The target is the bacterial thiamine biosynthesis protein ThiS: MTLTASPSSIQLNGQPYVTSAPDVLALVAELLGKPLRSDGSCASGARLGVAVAVNGVVVPRVQWQGTPVAAGQRIEVVTAKQGG

Our starting antibody Fv, numbered sequentially along each chain, is: VH: EVQLLESGGGLVQPGGSLRLSCAASGFTLSNYAMSWVRQAPGKGLEWVSSILPGGVNTYYADSVKGRFTISRDNSKNTLYLQMNSLRAEDTAVYYCARGNKTSMLTLDHMAVWGQGTTVTVSS VL: QAVLTQPASLSASPGASASLTCTLRSGIDDDDYYIYWYQQKPGSPPQYLLRYYSDSYKQQGSGVPSRFSGSKDASANAGILLISGLQSEDEADYYCMIRQRFSYVFGGGTKLTVL

Predicted complex (target, then binder):
Amino acid sequence: MTLTASPSSIQLNGQPYVTSAPDVLALVAELLGKPLRSDGSCASGARLGVAVAVNGVVVPRVQWQGTPVAAGQRIEVVTAKQGG
Amino acid sequence: EVQLLESGGGLVQPGGSLRLSCAASGFTLSNYAMSWVRQAPGKGLEWVSSILPGGVNTYYADSVKGRFTISRDNSKNTLYLQMNSLRAEDTAVYYCARGNKTSMLTLDHMAVWGQGTTVTVSS
Amino acid sequence: QAVLTQPASLSASPGASASLTCTLRSGIDDDDYYIYWYQQKPGSPPQYLLRYYSDSYKQQGSGVPSRFSGSKDASANAGILLISGLQSEDEADYYCMIRQRFSYVFGGGTKLTVL
């Protein structure tokens, strides 16, 4: 019997959002449509102008990997400027 | 087996309205990002609209904003595109396509496309 | 100015290779995007082939032969679809696509003829 990841229903920027992302790093990669390094930087090396808060608490980029995404969370993802 | 079947196309006058349907079978539509993509006669592909899992986050091409509305009915496992204020340039074959279950990259998993439904906007 | 530019047509012989380019508009850097590729045969819906961001971040579509591959040419600001060992069934229209935030943009398509 293999367990599969269940989707989480969260509030993303004030709207319902369903994701199977296990952590904030995976969620941000999903939202931007880009691969990210473990420290939250773009795989290309470009600067990522993104800030994240979970339940009102800012999550520093280097902590995105390993910060869980779970059902019922309120997550804000704010971009400072448009990158590629 | 996984299938998508579009319907609701037809001939309509400029300024008119149509609602396209995309019936899904073999999977739960609400678990996937879903998109509408159109192709005018003899022309290339143009993304029209997407709806994300959860059903609240919707996005539109600039050419259709304010005129088209993407939605779905989970009880019927069906995706819709309500098209209002139709113009001649909306004439196209309209495809629905399934994206990834957990991804914003809806078209990278477009192994499942419908056959399309034709919309003709003509006086 | 179009966001993605593809040559309108390309011809190549059976058994040869075809290199299809997808050039991004000035100000949009190919390093920052997955380049998606689709094949469309007459009378059929498009079919997903593959996506390419880098050699470490790429995906072949299910059932797509390995003779289809993606790459990028940074000096040309372009994505590339390489089709090796061309077969007659590869004659089709080919589209590239990128995602810009929550929007998607297709190239104009290249008609590949296998002579």
């Amino acid at each position: 019997m293999t367990l599969t990841a269940s989707p989480s229903s969260i509030q993303l920027n004030g709207q319902p959002y369903v994701t199977s992302a296990p952590d904030v790093l995976a969620l941000v990669a999903e939202l931007l449509g880009k691969p990210l390094r473990s420290d939250g930087s773009c795989a290309s090396g470009a600067r990522l102008g993104v800030a994240v808060a979970v339940n009102g608490v800012v999550v520093p980029r280097v902590q995105w990997q390993g910060t869980p995404v779970a059902a019922g969370q309120r997550i804000e993802v704010v971009t400072a400027k448009q990158g590629g | 087996e996984v299938q998508l079947l579009e319907s609701g196309g037809g001939l309509v006058q400029p300024g008119g309205s149509l609602r396209l349907s995309c019936a899904a079978s073999g999977f739960t539509l609400s678990n996937y990002a879903m998109s509408w993509v159109r192709q005018a006669p003899g022309k290339g592909l143009e993304w029209v609209s997407s709806i994300l899992p959860g059903g609240v986050n919707t996005y539109y091409a600039d050419s259709v904003k304010g005129r088209f509305t993407i939605s779905r009915d989970n009880s019927k496992n069906t995706l819709y595109l309500q098209m209002n204020s139709l113009r001649a340039e909306d004439t196209a074959v309209y495809y629905c396509a399934r994206g990834n279950k957990t991804s914003m990259l809806t078209l990278d998993h477009m192994a499942v496309w419908g056959q399309g439904t034709t919309v003709t906007v003509s006086s | 100015q179009a966001v993605l530019t593809q040559p309108a047509s390309l011809s190549a012989s059976p058994g040869a290779s075809a290199s299809l380019t997808c050039t991004l508009r000035s100000g949009i850097d190919d390093d920052d995007y997955y380049i998606y590729w689709y094949q469309q045969k007459p009378g059929s819906p498009p079919q997903y082939l593959l996506r390419y961001y880098s050699d470490s971040y790429k995906q072949q579509g299910s059932g797509v032969p390995s003779r289809f591959s993606g790459s990028k040419d940074a000096s040309a600001n372009a994505g590339i679809l390489l089709i090796s060992g061309l077969q007659s069934e590869d004659e089709a229209d080919y589209y590239c696509m990128i995602r810009q935030r929550f929007s998607y943009v297709f190239g104009g398509g290249t008609k590949l003829t296998v002579l």

Every structure and binding outcome here is computed, and nothing has been measured.

## Variant 1: light 102

We begin in CDR-L3 with light F102->M, which is predicted to strengthen binding. The phenylalanine only grazes target L31, whereas methionine packs against it, and light D32 gains a backbone hydrogen bond to target K34. A flexible hydrophobic chain probably fits against this leucine more easily than a rigid ring does. This variant becomes the baseline, the design we build on and compare against.

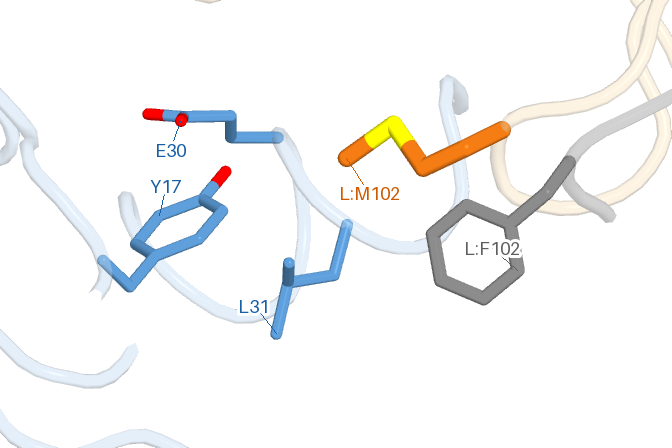
Light F102->M beside target Y17, E30 and L31, with the old side chain gray, the new one orange and target residues blue. These views use one predicted model apiece and draw its polar contacts as dashes; only those that persist from model to model count as bonds in the text.

## Variant 2: heavy 102 and 103

Next come heavy T102->E and heavy S103->D, and predicted affinity is lower. Neither CDR-H3 position holds a steady contact with the target before or after, so the contacts don't explain the loss. The added negative charge may be unfavorable, but that is a guess. We keep the baseline.

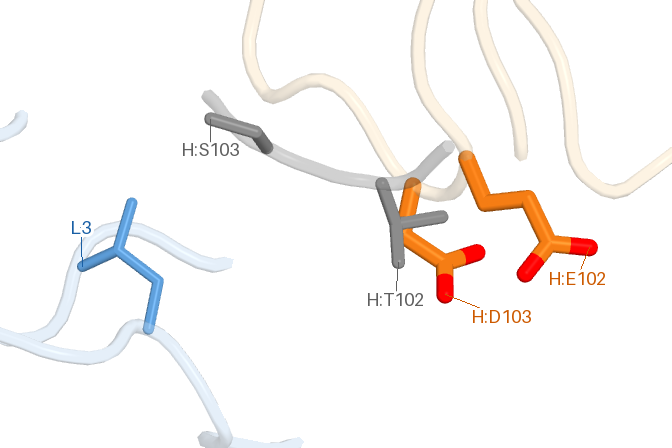
Heavy T102->E and S103->D, shown with target L3.

## Variant 3: heavy 59 and 105

Pairing heavy Y59->I with heavy L105->K is expected to reduce affinity. Heavy 59 loses its faint contact with target Y17. At heavy 105, leucine brushes target A29, while lysine reaches A26, A29, E30 and P35 without settling on any. The pose shifts, and light Y53 and Y57 lose their packing on target S44 and A43, respectively. Either replacement could be responsible, and neither is kept.

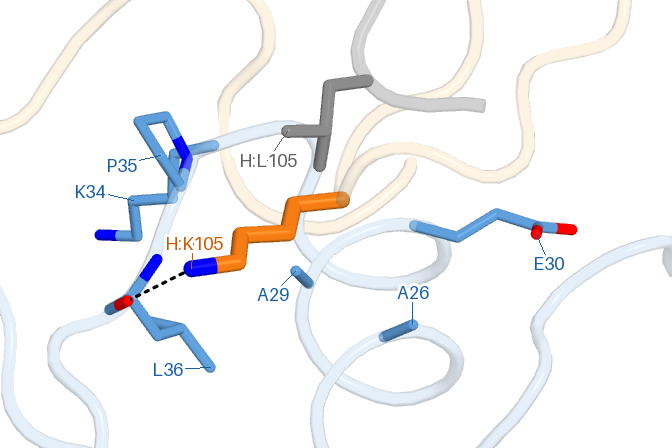
Heavy L105->K among target A26, A29, E30, K34, P35 and L36.

## Variant 4: light 102

With light M102->P, the antibody is far less likely to bind, by the model. Methionine packs against target L31, but the proline variant cannot be placed reliably, so we have no new contacts to read. Proline restricts the backbone and lacks an amide hydrogen, so it may distort CDR-L3 as well as remove the methionine's reach. Methionine stays.

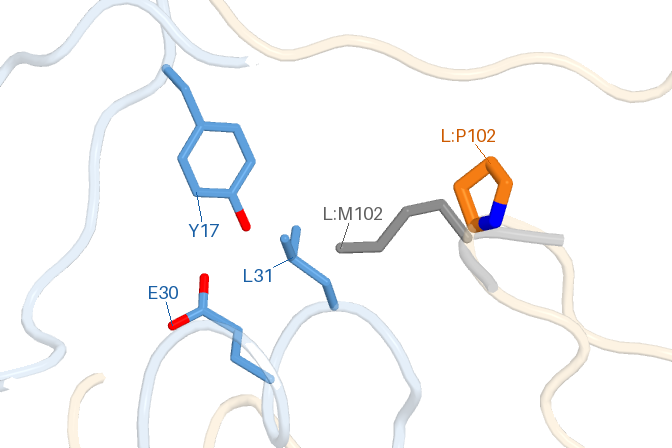
Light M102->P laid onto the baseline pose, with target Y17, E30 and L31.

## Variant 5: heavy 57

In CDR-H2, heavy N57->I is predicted to destabilize the complex. Asparagine hydrogen-bonds to the backbone of target P16 and rests against Y17. Isoleucine packs against target Q15 and Y17, but its side chain cannot make that bond. The pose shifts, and CDR-L2 loses packing on target A43 and S44. This target strand seems to prefer a polar partner, and we retain asparagine.

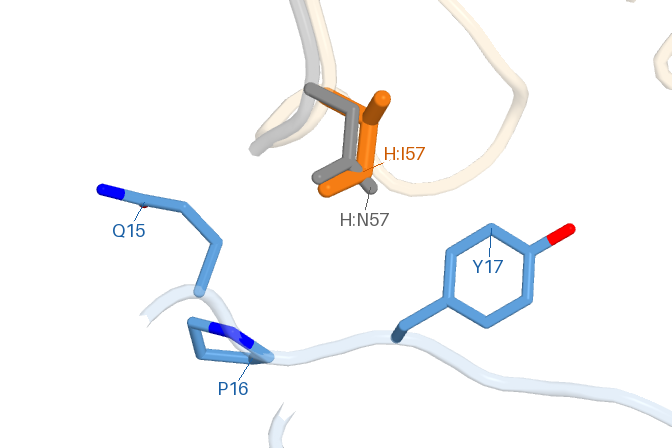
Heavy N57->I with target Q15, P16 and Y17, the old binder laid onto the new pose.

## Variant 6: heavy 59 and light 102

Now take heavy Y59->W with light M102->L, a combination predicted to weaken binding. Tryptophan loses the tyrosine's marginal contact with target Y17, and leucine only skims target L31. As the pose moves, light Y53 comes off target A43 and light R99 off target G33. Branched leucine may lack methionine's reach, though we cannot separate the two replacements. The baseline stands.

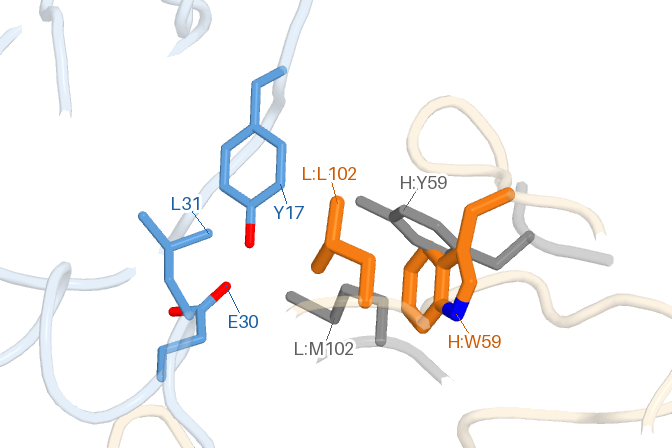
Light M102->L and heavy Y59->W near target Y17, E30 and L31.

## Variant 7: heavy 104 and light 101

For heavy M104->L together with light R101->I, predicted affinity is much lower. Heavy 104 grazes target E30 either way. The isoleucine keeps arginine's packing on target L32 and adds V77. In the shifted pose, heavy Y59 gains target Y17 and light M102 gains target L12, but heavy L52, heavy V56 and light Y53 lose target Y17, P16 and P35, respectively. The new hydrophobic contacts apparently fail to make up for the old ones, and we drop both replacements.

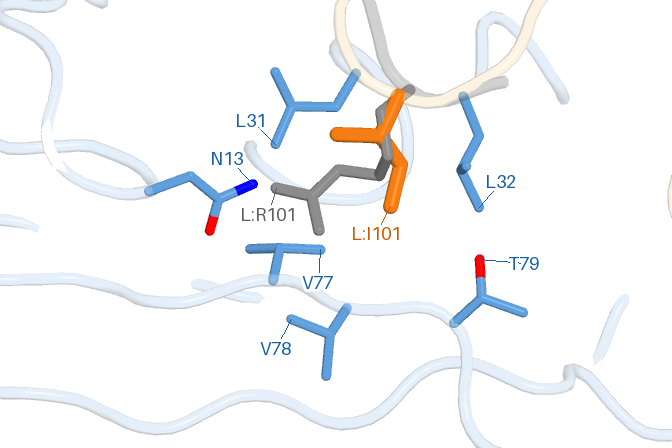
Light R101->I with target N13, L31, L32, V77, V78 and T79, the old binder laid onto the new pose.

## Variant 8: heavy 57 and light 57

Heavy N57->L plus light Y57->M is expected to reduce affinity. Leucine lies against target L12, Q15 and Y17 but gives up the hydrogen bond to the P16 backbone. Methionine keeps target P35 and loses A43, while the pose shifts and light D32 changes partners. The missing bond echoes the isoleucine variant at heavy 57, although here the light chain replacement may contribute too. Neither goes forward.

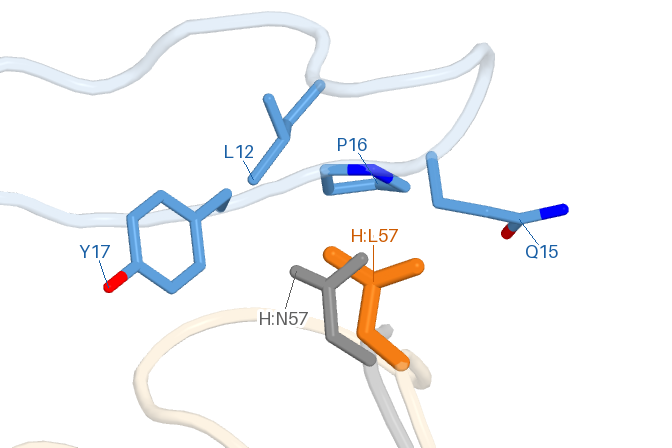
Heavy N57->L with target L12, Q15, P16 and Y17, the old binder laid onto the new pose.

## Variant 9: heavy 102 and light 99

Combining heavy T102->D and light R99->G is predicted to destabilize the complex severely, and no dependable pose emerges. In the baseline, heavy T102 has no steady contact, whereas light R99 hydrogen-bonds to the backbone of target E30 and L31 and packs against G33. Arginine suits the exposed carbonyls at a helix end, so its removal is the likelier cause, though it isn't tested alone. We keep both original residues.

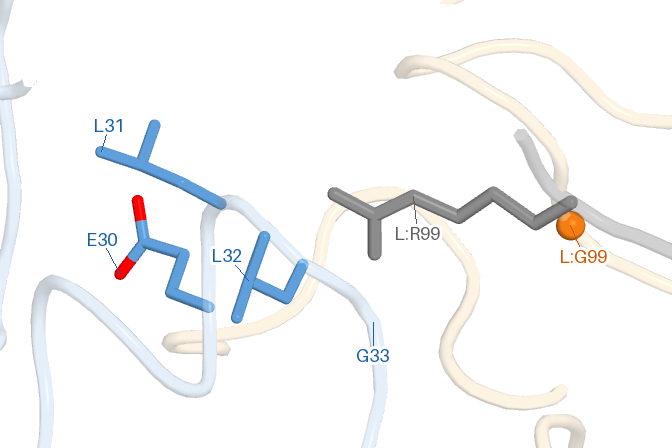
Light R99->G with target E30, L31, L32 and G33.

## Variant 10: light 101 and 102

Light R101->I and light M102->F together make the antibody less likely to bind, by the model. Isoleucine holds target L32 and adds T79, but phenylalanine only brushes target N13 and L31, giving up methionine's firmer packing. The pose shifts, and CDR-L2 again loses packing on target A43 and S44. This agrees with our first comparison at light 102, though isoleucine may share the blame. The baseline is unchanged.

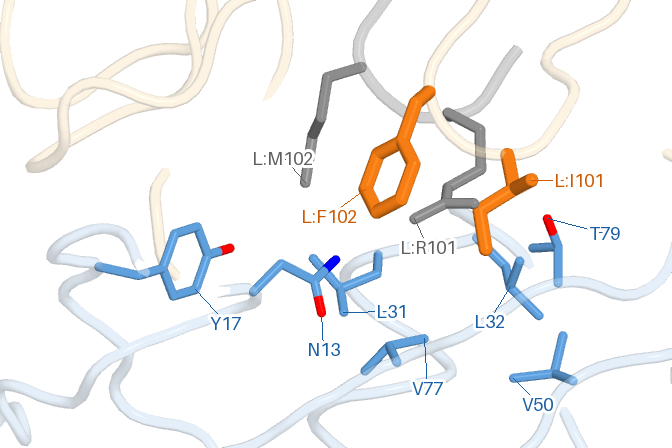
Light R101->I and M102->F with target N13, Y17, L31, L32, V50, V77 and T79.

## Variant 11: heavy 99 and 105

Back in CDR-H3, heavy G99->T with heavy L105->F is predicted to stabilize the complex. Where leucine hardly reaches target A29, phenylalanine spreads across A29, E30, G33 and K34, and heavy M104 now packs against target P35. A broad ring plausibly suits this surface, where the helix turns into a loop and glycine leaves room. Heavy 99 has no steady contact in either form, but threonine could help shape CDR-H3, so the credit belongs to the pair. Both enter the baseline.

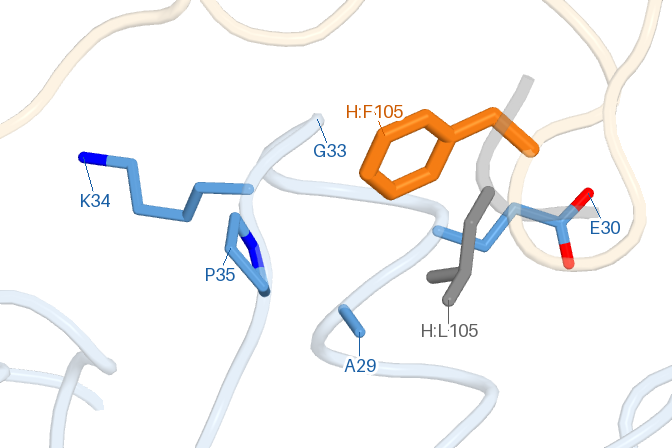
Heavy L105->F with target A29, E30, G33, K34 and P35.

## Variant 12: heavy 102

On its own, heavy T102->K is predicted to weaken binding. Neither side chain holds the target, and the changes appear elsewhere. Heavy T106 gains hydrogen bonds to target Y17 and E30, while heavy N57 loses its packing on target Y17, heavy M104 leaves target P35, and light Y53 loses its bond to the backbone of target S44. The effect is presumably indirect, perhaps through loop shape. Threonine remains.

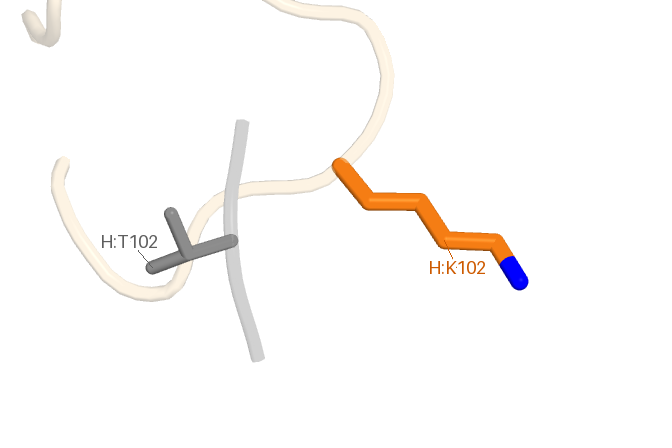
Heavy T102->K, with no target residue close enough to draw.

## Variant 13: light 101

The replacement light R101->G is expected to enhance affinity. Arginine packs against target L32, while glycine makes a backbone-to-backbone hydrogen bond with it. Removing the bulk probably lets the main chains approach each other.

CDR-L1 adjusts as well: light D29 meets target S44, and light D32 packs against target C42 and bonds to the A43 backbone. Some contacts go, including the bond from the light D32 backbone to target K34 and the one from light Y53 to target S44. Glycine joins the baseline.

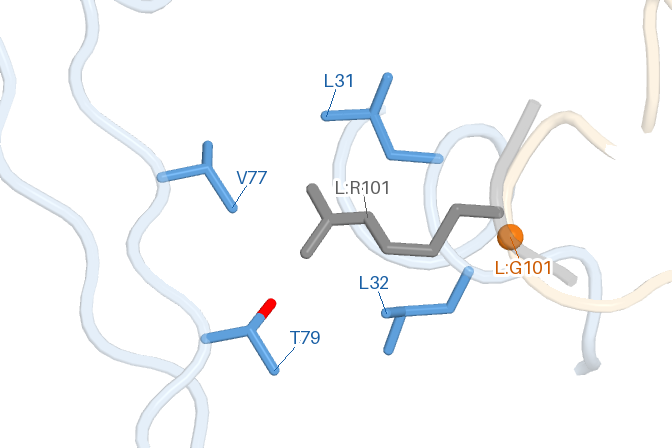
Light R101->G with target L31, L32, V77 and T79.

## Variant 14: heavy 106 and light 57

With heavy T106->R and light Y57->D, predicted affinity is higher. Threonine hydrogen-bonds to target E30. Arginine instead lies along target Y17 and E30 and bonds to the V18 backbone, its length letting it span helix and strand. By now light 57 has no steady target contact, as either tyrosine or aspartate. The contacts point toward arginine, but no variant isolates it, and we carry both forward.

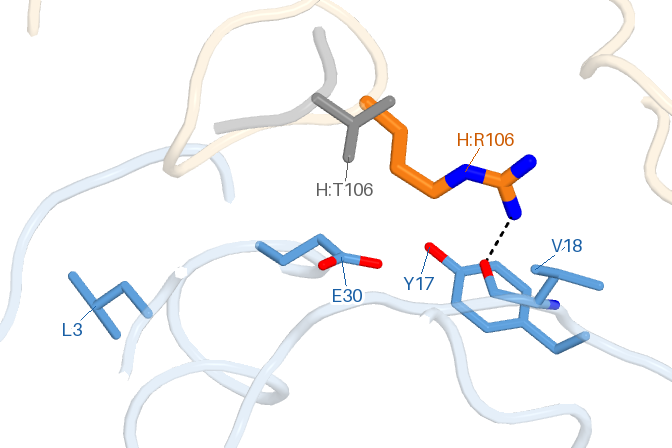
Heavy T106->R with target L3, Y17, V18 and E30.

## Variant 15: light 32

In CDR-L1, light D32->K is predicted to weaken binding sharply. Aspartate packs against target C42 and hydrogen-bonds to the backbone of A43 and S44, as well as to the S44 side chain. With lysine, the antibody takes a different pose, in which this position makes a backbone bond to target Q82. A long, positive donor presumably cannot stand in for a short acceptor at that target loop. We keep aspartate.

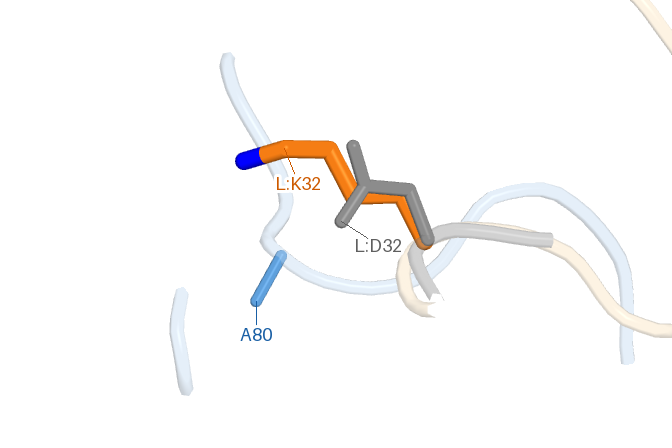
Light D32->K with target A80, the old binder laid onto the new pose.

## Variant 16: heavy 56

Heavy V56->Y leaves predicted affinity about the same. Valine and tyrosine both rest against target P16, and the larger ring and its hydroxyl find no additional partner. A small hydrophobic side chain seems sufficient, so the baseline keeps valine.

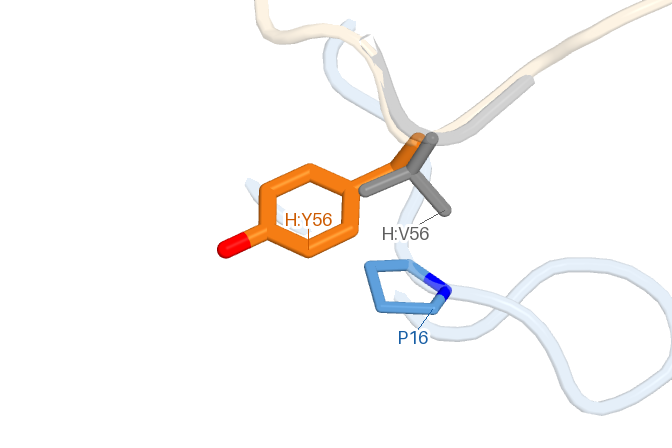
Heavy V56->Y beside target P16.

## Variant 17: heavy 105 and light 33

Heavy F105->R with light Y33->K is expected to reduce affinity greatly. Phenylalanine covers target A29, E30, G33 and K34, and tyrosine both packs against K34 and hydrogen-bonds to it. Neither new residue holds a steady contact. Heavy M104 also loses target P35, and light G101 loses its bond to target L32. Trading rings for positive charges beside a target lysine probably costs packing and adds repulsion, though we cannot apportion the loss. Both rings stay.

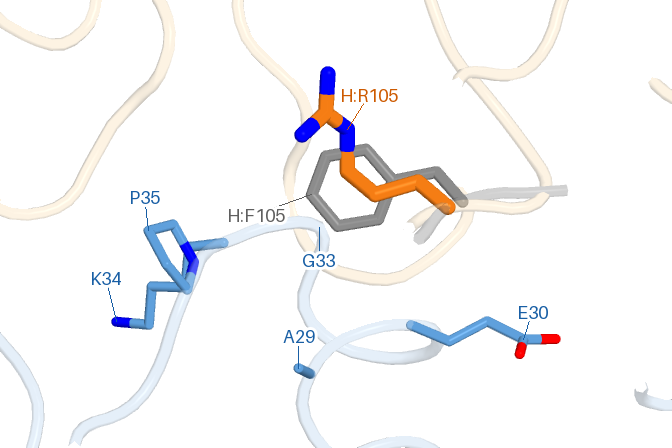
Heavy F105->R with target A29, E30, G33, K34 and P35.

## Variant 18: light 101

With light G101->A, the antibody is about as likely to bind as before, by the model. Alanine preserves the backbone-to-backbone hydrogen bond with target L32, which suggests that small size matters more here than glycine's special flexibility. The baseline retains glycine.

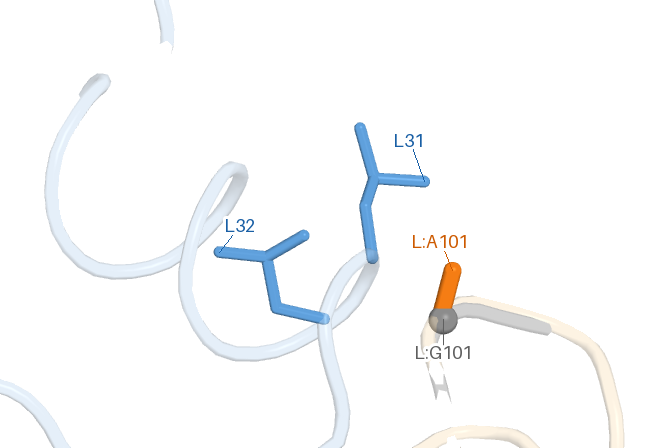
Light G101->A with target L31 and L32.

## What the predictions favor

The best design overall is variant 14, whose predicted affinity is far higher than the starting antibody's and whose interface is modelled with confidence. It carries heavy G99->T, L105->F and T106->R, with light Y57->D, R101->G and F102->M.

Its sequence is: VH: EVQLLESGGGLVQPGGSLRLSCAASGFTLSNYAMSWVRQAPGKGLEWVSSILPGGVNTYYADSVKGRFTISRDNSKNTLYLQMNSLRAEDTAVYYCARTNKTSMFRLDHMAVWGQGTTVTVSS VL: QAVLTQPASLSASPGASASLTCTLRSGIDDDDYYIYWYQQKPGSPPQYLLRYYSDSDKQQGSGVPSRFSGSKDASANAGILLISGLQSEDEADYYCMIRQGMSYVFGGGTKLTVL

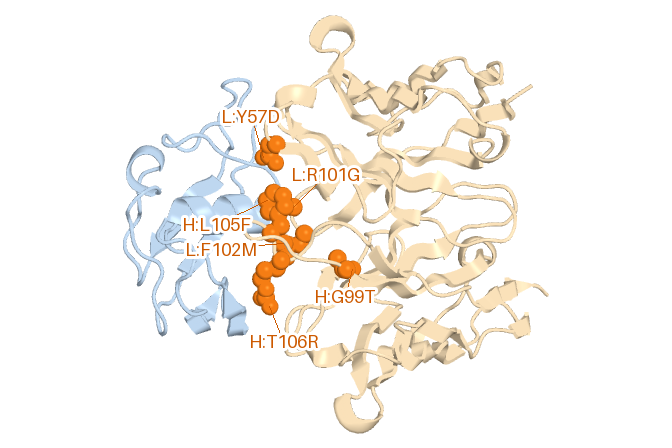
The whole final complex, with the target pale blue, the binder pale orange and side chains that differ from the start as orange spheres.

So what does ThiS want from a binder? Around target A29 to P35, the predictions favor aromatic rings at heavy 105 and light 33, a flexible methionine at light 102, and arginine at light 99 to bond with the helix backbone. Glycine or alanine at light 101 allows a main-chain bond to target L32, while heavy M104, light Y34 and light Y53 surround target P35.

Along the target strand from P16 to V18, they favor hydrogen bonding from heavy N57 and R106, supported by packing from heavy L52 and either valine or tyrosine at heavy 56. At the target loop from C42 to S44, they favor a short acceptor, the aspartate at light 32.

They disfavor proline at light 102, lysine at light 32, aliphatic residues at heavy 57, and positive charges in place of the rings around target K34. Every variant with a charge at heavy 102 also has lower predicted affinity, although only lysine is tested alone. And extra hydrophobic contact is a poor trade in these predictions when it shifts the pose and displaces established packing or bonds to the target backbone.